The target is a DUF3558 domain-containing protein from Streptomyces, possibly a single domain of it: MRPETLLTSGFFAALALTAVGMLTGCSGSDEGKNYAVPKSFCGVSLNPDLIDELLPSGNKIGVQEKNPVPSLKRCQVNVDGKVALRVNQEWWQEGDTVVDVAQGVPQVKSAVLADDSDFLLTGTGAVQQARCTGSERPGRVLFITAQVYADGVDDSEAMQKLITAYTRAVEGSAVCR

The starting design is a 76-residue minibinder: MKDKKLTYELKLKKYKDEDGEYYKLIVYVKDGDDVYEREYDSRKEDPDPFDEILDFFNIFPDNIDEFTGRRSFFLE

This is the structural model for those sequences.
């Protein structure tokens, strides 16, 4: 595939979705989550509370897997037909760092790498390298990125729990062994 | 040769004039010595194609005034 082909508007054919208005948050205890988060998130098993803590109020949940290019596995959660959360598995070149990957993640633009930290994190996003003991992709390294899209969801403690658990689960999977 | 990494440089910016707000996205990509550039304007593009391009690059412009960044892919 040529690079200019990716830039052609007609190439991205398919999903037409309408934008829906914004609803501002809650008064009191907002228990407006009338859906259940599954235990498996695009083939990754983890505690569903870790996903739930980063999702907005709503009535319907959808989980879908996409591979826009071979190096990117996107796991997306929609609430009421709108993108709420993405967790991506991204293959990069050996030598690339979390700072390099973060260049494409708007949610972590304001993040500061702490001295004792091996990831970049905000309440709306994270980037962490998965430390694989093996892989079928020589010369490549794997990063996990998480992105909150839902308005009113900003929780750095929940994000840290999610990215850590998701990265650990991927490290133990066939992708990484 | 067959495991080519392509790096896309992305510039998204919100503009405002008397008619309201709109976005421009500029995408650069280098393929060897060749450089390709395309500009997308949310006011000139049909909404669906513009949204599909932002979706491809994992960018939603809500509450973003400006974003300069990079996305890299292996296409094989």
């Amino acid at each position: 595939m040529r690079p200019e082909t990716l830039l052609t508007s007609g190439f991205f054919a398919a999903l037409a979705l309408t934008a829906v208005g914004m609803l501002t948050g809650c008064s009191g205890s907002d228990e407006g989550k009338n859906y259940a988060v599954p235990k498996s998130f695009c083939g990754v098993s983890l505690n569903p509370d870790l996903i739930d803590e980063l999702l907005p109020s709503g009535n319907k949940i959808g989980v879908q897997e996409k591979n826009p290019v071979p190096s990117l596995k996107r796991c997306q959660v929609n609430v009421d037909g709108k993108v709420a959360l993405r967790v991506n598995q991204e293959w990069w070149q050996e030598g690339d760092t979390v700072v390099d990957v973060a260049q494409g993640v708007p949610q972590v633009k304001s993040a500061v790498l702490a001295d004792d930290s091996d990831f970049l994190l905000t309440g709306t996003g994270a980037v962490q390298q998965a430390r694989c003991t093996g892989s079928e992709r020589p010369g490549r390294v794997l990063f996990i990125t998480a992105q909150v899209y839902a308005d009113g969801v900003d929780d750095s403690e929940a994000m840290q729990k999610l990215i850590t658990a998701y990265t650990r689960a991927v490290e133990g999977s066939a992708v990484c062994r | 040769m067959k495991d080519k990494k392509l790096t896309y440089e992305l510039k998204l910016k919100k503009y405002k004039d008397e008619d309201g707000e709109y976005y421009k996205l500029i995408v650069y990509v280098k393929d060897g010595d060749d450089v390709y550039e395309r500009e997308y304007d949310s006011r000139k593009e049909d909404p669906d194609p513009f949204d599909e391009i932002l979706d491809f690059f994992n960018i939603f412009p809500d509450n973003i005034d400006e974003f300069t960044g990079r996305r890299s892919f292996f296409l094989e």

The site has two main parts. Near the target's N-terminus, P3, L6, L7 and F12 offer a hydrophobic surface to the binder's first three strands and its helix. The binder's helix, the following loop and strand 4 meet a more mixed surface, which includes target V69, R74, R86, W92, Q93, G104 and P106. All structures and effects described here come from a prediction model and may not reflect real binding.

Each trial is compared with the working design, the best one so far, and every mutation is in the binder.

## Trial 1: Y8Q

What happens when Y8, on strand 1, becomes glutamine?

Result: The predicted effect is strongly negative, and Y8 stays. The tyrosine rests against target L6, whereas the variant cannot be placed on the target with confidence. A smaller, polar side chain is probably a poor cover for that leucine.

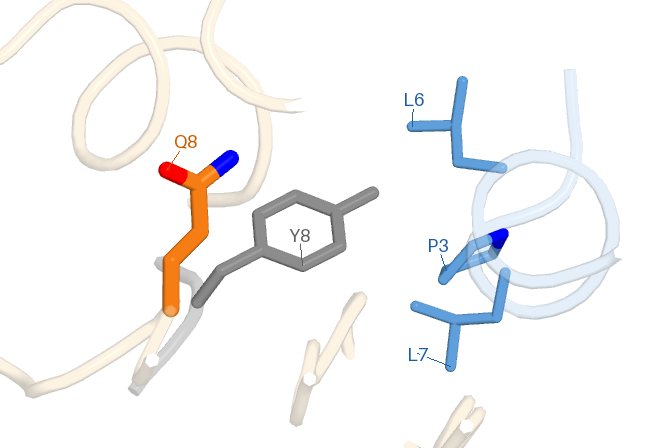
Y8Q laid onto the earlier pose near target P3, L6 and L7, with the old side chain gray, the new one orange and target residues blue. Dashes in these pictures mark polar contacts in a single prediction; only those that persist from model to model count as bonds in the text.

## Trial 2: V27M

Can methionine replace V27 on strand 2?

Result: V27M is computed to be highly unfavorable and is dropped. Valine packs against target L7, but methionine leaves the model without a reliable pose. Both are hydrophobic, so shape may be the issue: valine is compact and suits a strand, while the longer methionine could crowd its neighbors.

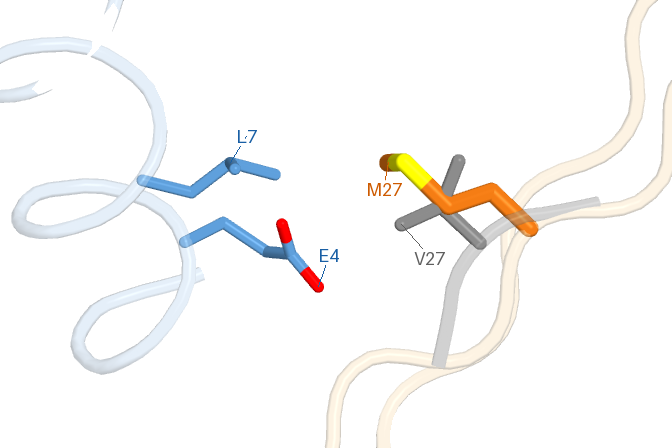
V27M with target E4 and L7.

## Trial 3: K5Y

How does tyrosine compare with K5 on strand 1?

Result: The predicted effect is positive, and K5Y enters the working design. Lysine lies against target Q93 and forms a salt bridge with target D96. Tyrosine keeps both partners, hydrogen bonding to D96 and to the backbone of Q93, and also packs on target W92. Elsewhere, binder D55 gains a backbone hydrogen bond to target R86. A ring that adds packing while retaining polar contacts seems worth more here than the charge.

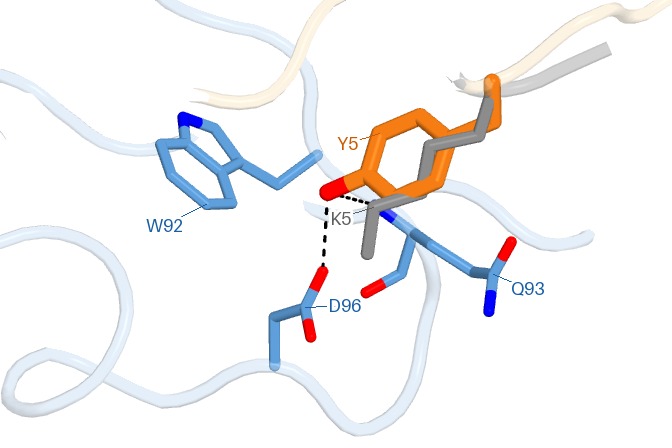
K5Y with target W92, Q93 and D96.

## Trial 4: G69P

What does proline do in place of G69 on strand 4?

Result: By the model, the variant is far less likely to bind, so glycine remains. G69 only grazes target Q103 and K109, yet no dependable pose is found with proline. Its rigid ring and missing amide hydrogen may distort the strand just where binder R70 pairs with the backbone of target Q103 and G104.

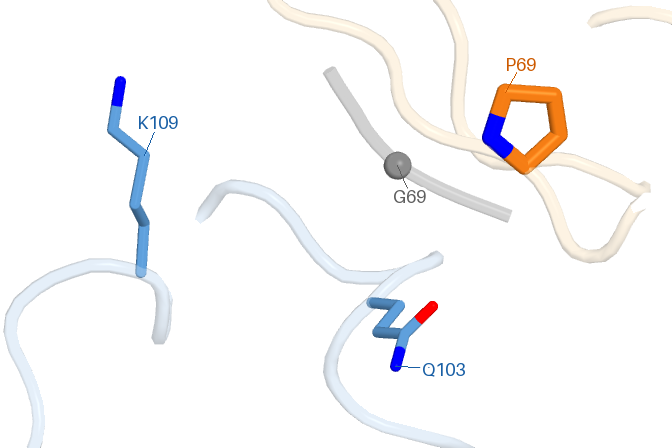
G69P with target Q103 and K109.

## Trial 5: F57N

What follows from changing F57, in the helix, to asparagine?

Result: This mutation is computed to be unfavorable and is not kept. Phenylalanine brushes target G104, and asparagine brushes target R86 in a shifted pose. Binder I53 gains packing on target V69, but binder F56 leaves target P68 and V69, and binder D55 loses its backbone hydrogen bond to target R74. The ring may help position the helix despite making little contact itself.

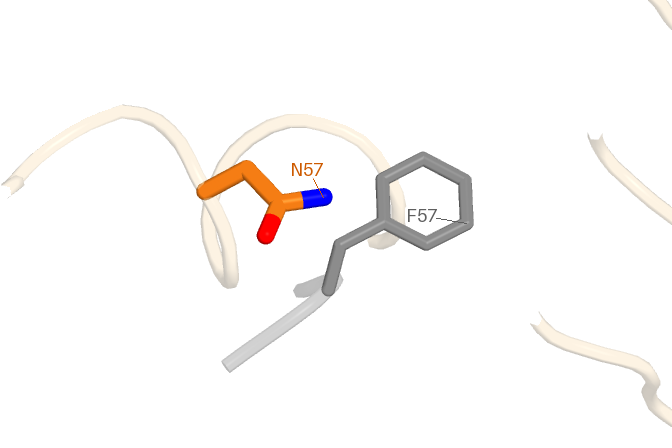
F57N with the old binder laid onto the new pose and no target residue close enough to be drawn.

## Trial 6: E52K/I53L

How does the helix respond to lysine at 52 together with leucine at 53?

Result: The predicted effect is neutral, and the working design stays as it is. E52 lightly touches target S9 and F12, and I53 packs on F12. Neither replacement holds a steady contact with the target, which suggests that these contacts contribute little.

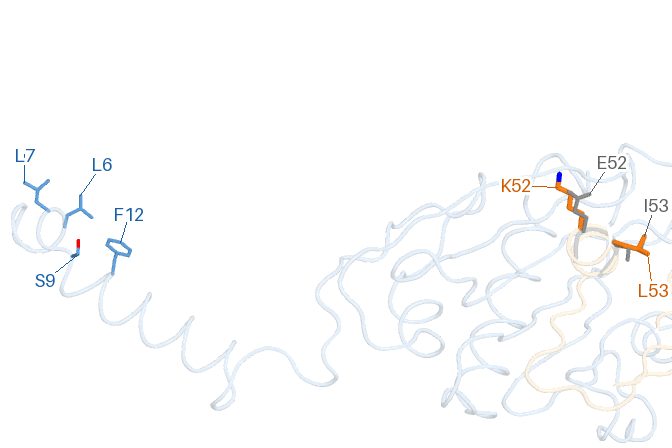
E52K/I53L with target L6, L7, S9 and F12.

## Trial 7: N58K/F67N

What if loop residue N58 becomes lysine and F67, on strand 4, becomes asparagine?

Result: The pair has a large negative predicted effect and is discarded. N58 hydrogen bonds to target R74, R86 and Q147, and its backbone bonds to Q147 and Y149. F67 packs on target G104, P106 and K109. The variant has no trustworthy pose. Lysine would bring positive charge close to arginines, and asparagine would remove a broad nonpolar face, so either or both could be responsible.

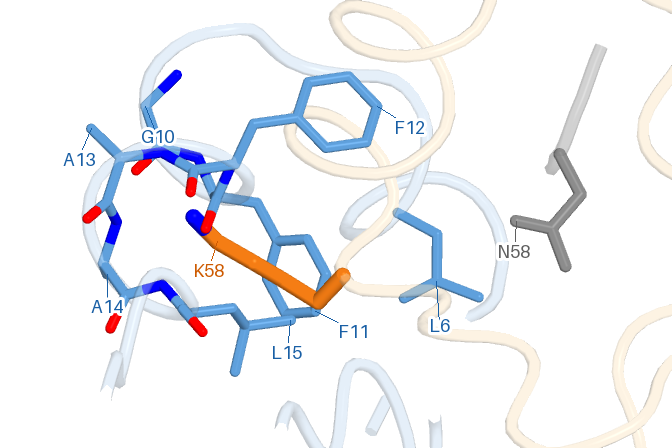
N58K laid onto the earlier pose, with target L6, G10, F11, F12, A13, A14 and L15.

## Trial 8: S72A

Does it matter if S72, on strand 4, loses its hydroxyl?

Result: S72A is less likely to bind, by the model, and serine is retained. Both side chains pack on target W92, so the contacts do not explain the difference.

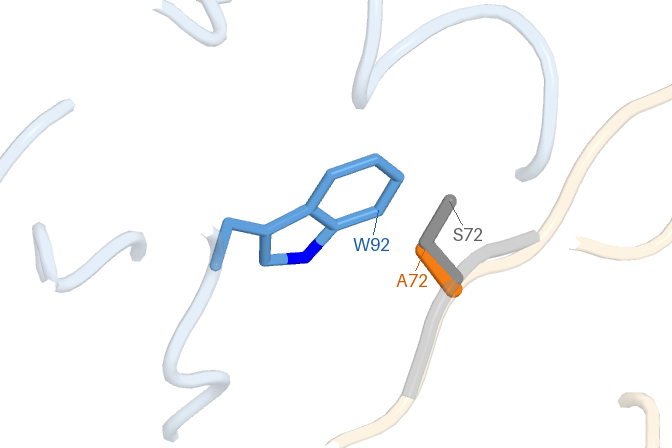
S72A with target W92.

## Trial 9: Y5I

Can isoleucine stand in for Y5 on strand 1?

Result: The computed effect is very unfavorable, and tyrosine stays. Isoleucine still packs on target Q93, but gives up the packing on W92 and the hydrogen bonds to D96 and the Q93 backbone. Binder N58 and R70 also lose packing on target Q147 and Q103, respectively. Together with trial 3, this suggests that the position benefits from tyrosine's reach, ring and hydroxyl more than from hydrophobicity alone.

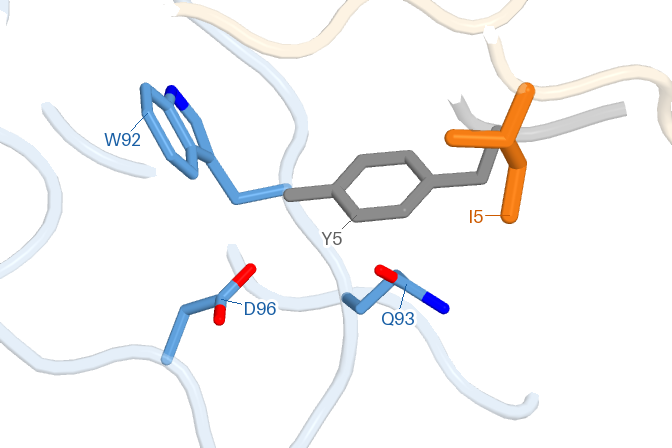
Y5I with target W92, Q93 and D96.

## Trial 10: F73Y

What comes of adding a hydroxyl to F73 on strand 4?

Result: The model makes this variant more likely to bind, and F73Y joins K5Y in the working design. Either ring packs on target V69, and binder N58 loses its packing on target Q147. No new hydrogen bond to the target appears, so the contacts leave the gain unexplained.

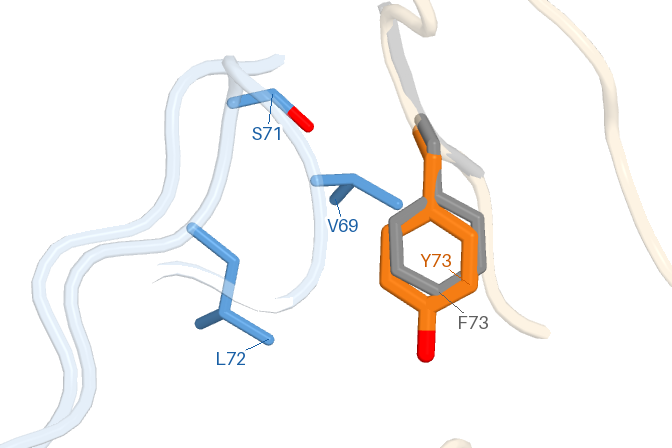
F73Y with target V69, S71 and L72.

## Trial 11: I59R/L75I

How do arginine at 59 and isoleucine at 75, both in loops, fare together?

Result: They are computed to be strongly unfavorable, and neither is kept. I59 skims target P106 and Y149, and L75 packs on target V69. After the change, the model cannot settle on a pose. Arginine may be ill suited to that largely nonpolar spot, or isoleucine's branching may alter the fit at 75, but the trial cannot separate the two.

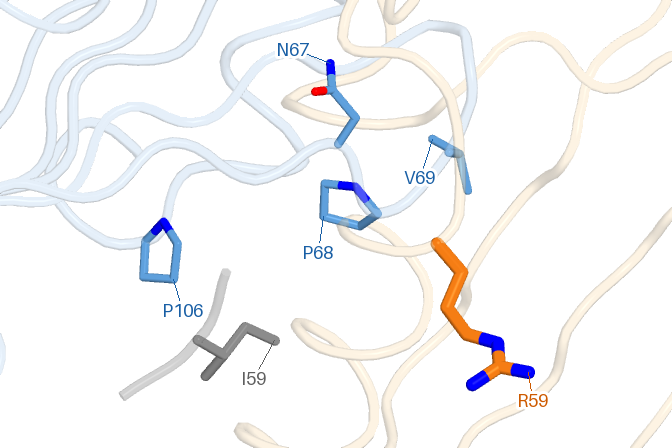
I59R laid onto the earlier pose, with target N67, P68, V69 and P106.

## Trial 12: P49F/I59L

What is the effect of phenylalanine at helix position 49 with leucine at loop position 59?

Result: The predicted effect is positive, and both mutations are carried forward. P49 has no lasting target contact, whereas F49 packs on target T8, S9 and F12. L59 sits against target P106, which I59 hardly reaches. Binder Y40 also gains packing on target L7, and binder L75 on target M1. Fuller nonpolar coverage is a plausible reason, though neither mutation can be credited alone.

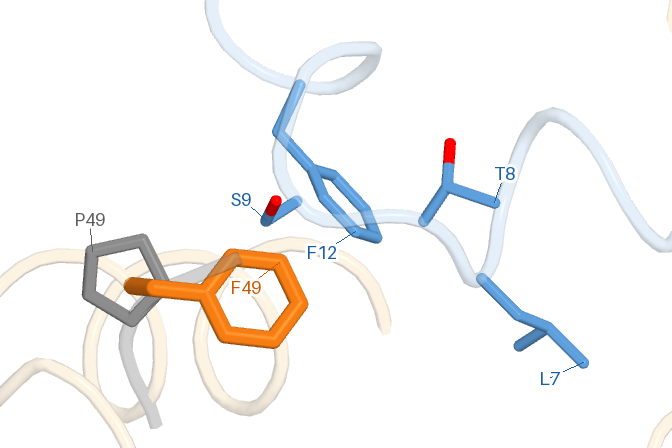
P49F with the old binder laid onto the new pose, beside target L7, T8, S9 and F12.

## Trial 13: E52K

What does reversing the charge at helix position 52 do by itself?

Result: The predicted effect is negligible, so E52 remains. Glutamate and lysine both pack on target F12, while binder Y73 loses a contact with target L72. The contact at 52 probably uses the side chain's carbon stem, making its charge unimportant.

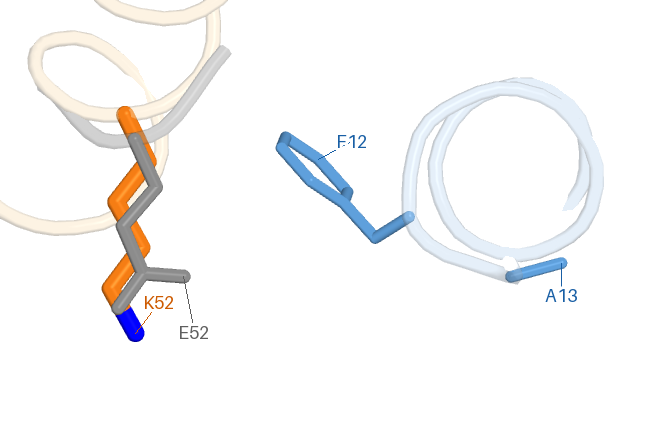
E52K with target F12 and A13.

## Trial 14: F74T

Can threonine take the place of F74 on strand 4?

Result: Binding becomes less likely, by the model, and F74 is kept. The backbone hydrogen bond to target S71 survives, but the packing on target S71, W91, W92, Q93 and R140 disappears. Binder D3 loses its salt bridge with target R140, binder Y36 loses its hydrogen bond to target E4, and binder L75 trades target M1 for V69. Threonine, although well suited to strands, appears too small for this space.

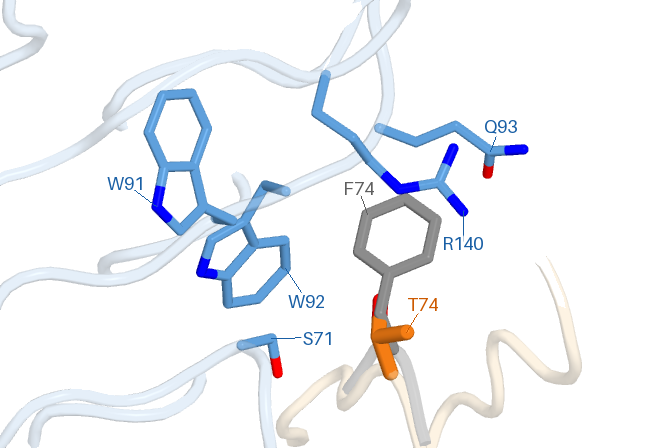
F74T with target S71, W91, W92, Q93 and R140.

## Trial 15: Y8F/I53L

What happens with phenylalanine at 8 on strand 1 and leucine at 53 in the helix?

Result: The computed outcome is essentially unchanged, and the pair is not adopted. F8 touches target L6 more lightly than Y8 does, while L53 packs on target F12 as I53 does. Binder Y36 loses its hydrogen bond to target E4, and binder Y40 and F56 lose packing on target L7 and L6, respectively. Set beside trial 1, this suggests that the ring at 8 matters more than its hydroxyl.

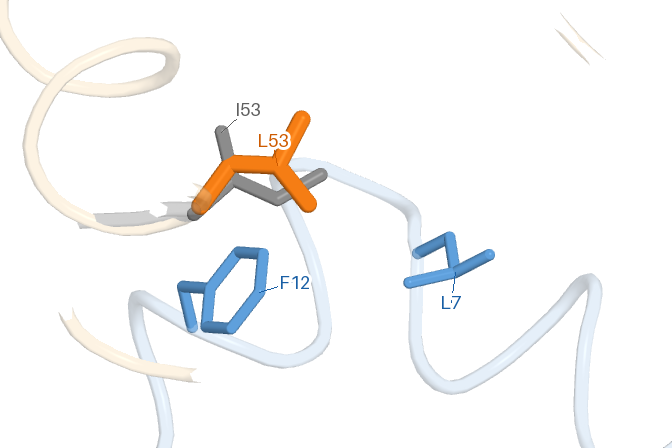
I53L with target L7 and F12.

## The overall best design

The best design carries K5Y/P49F/I59L/F73Y. It has a confidently modelled interface and is predicted to be far more likely to bind than the starting design.

Its sequence is: MKDKYLTYELKLKKYKDEDGEYYKLIVYVKDGDDVYEREYDSRKEDPDFFDEILDFFNLFPDNIDEFTGRRSYFLE

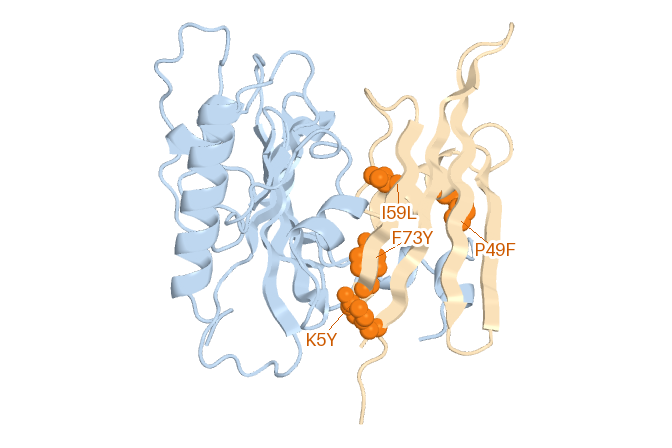
The whole final complex, with the target pale blue, the binder pale orange and the side chains that differ from the start as orange spheres.

## What this target wants from a binder

At the target's N-terminal surface, the predictions favor an aromatic ring at binder position 8 against target L6 and a compact valine at 27 against target L7. Phenylalanine at 49, covering target T8, S9 and F12, is favored together with leucine at 59 on target P106. Binder positions 52 and 53 tolerate the substitutions tried.

Around target W92 and Q93, the predictions favor tyrosine at binder position 5, serine at 72 and a large ring at 74, with tyrosine at 73 facing target V69. The modelled interface also rests on binder D55 and N58, whose acid and amide groups suit target R74 and R86, and on binder F67 against target G104 and P106, although none was tested alone.

The predictions argue against shrinking the binder's rings at 5, 8, 57 or 74, placing methionine at 27, or putting proline at 69 beside the backbone pairing. They also disfavor N58K/F67N and I59R/L75I as pairs, each of which adds a positive charge to the loop after the helix.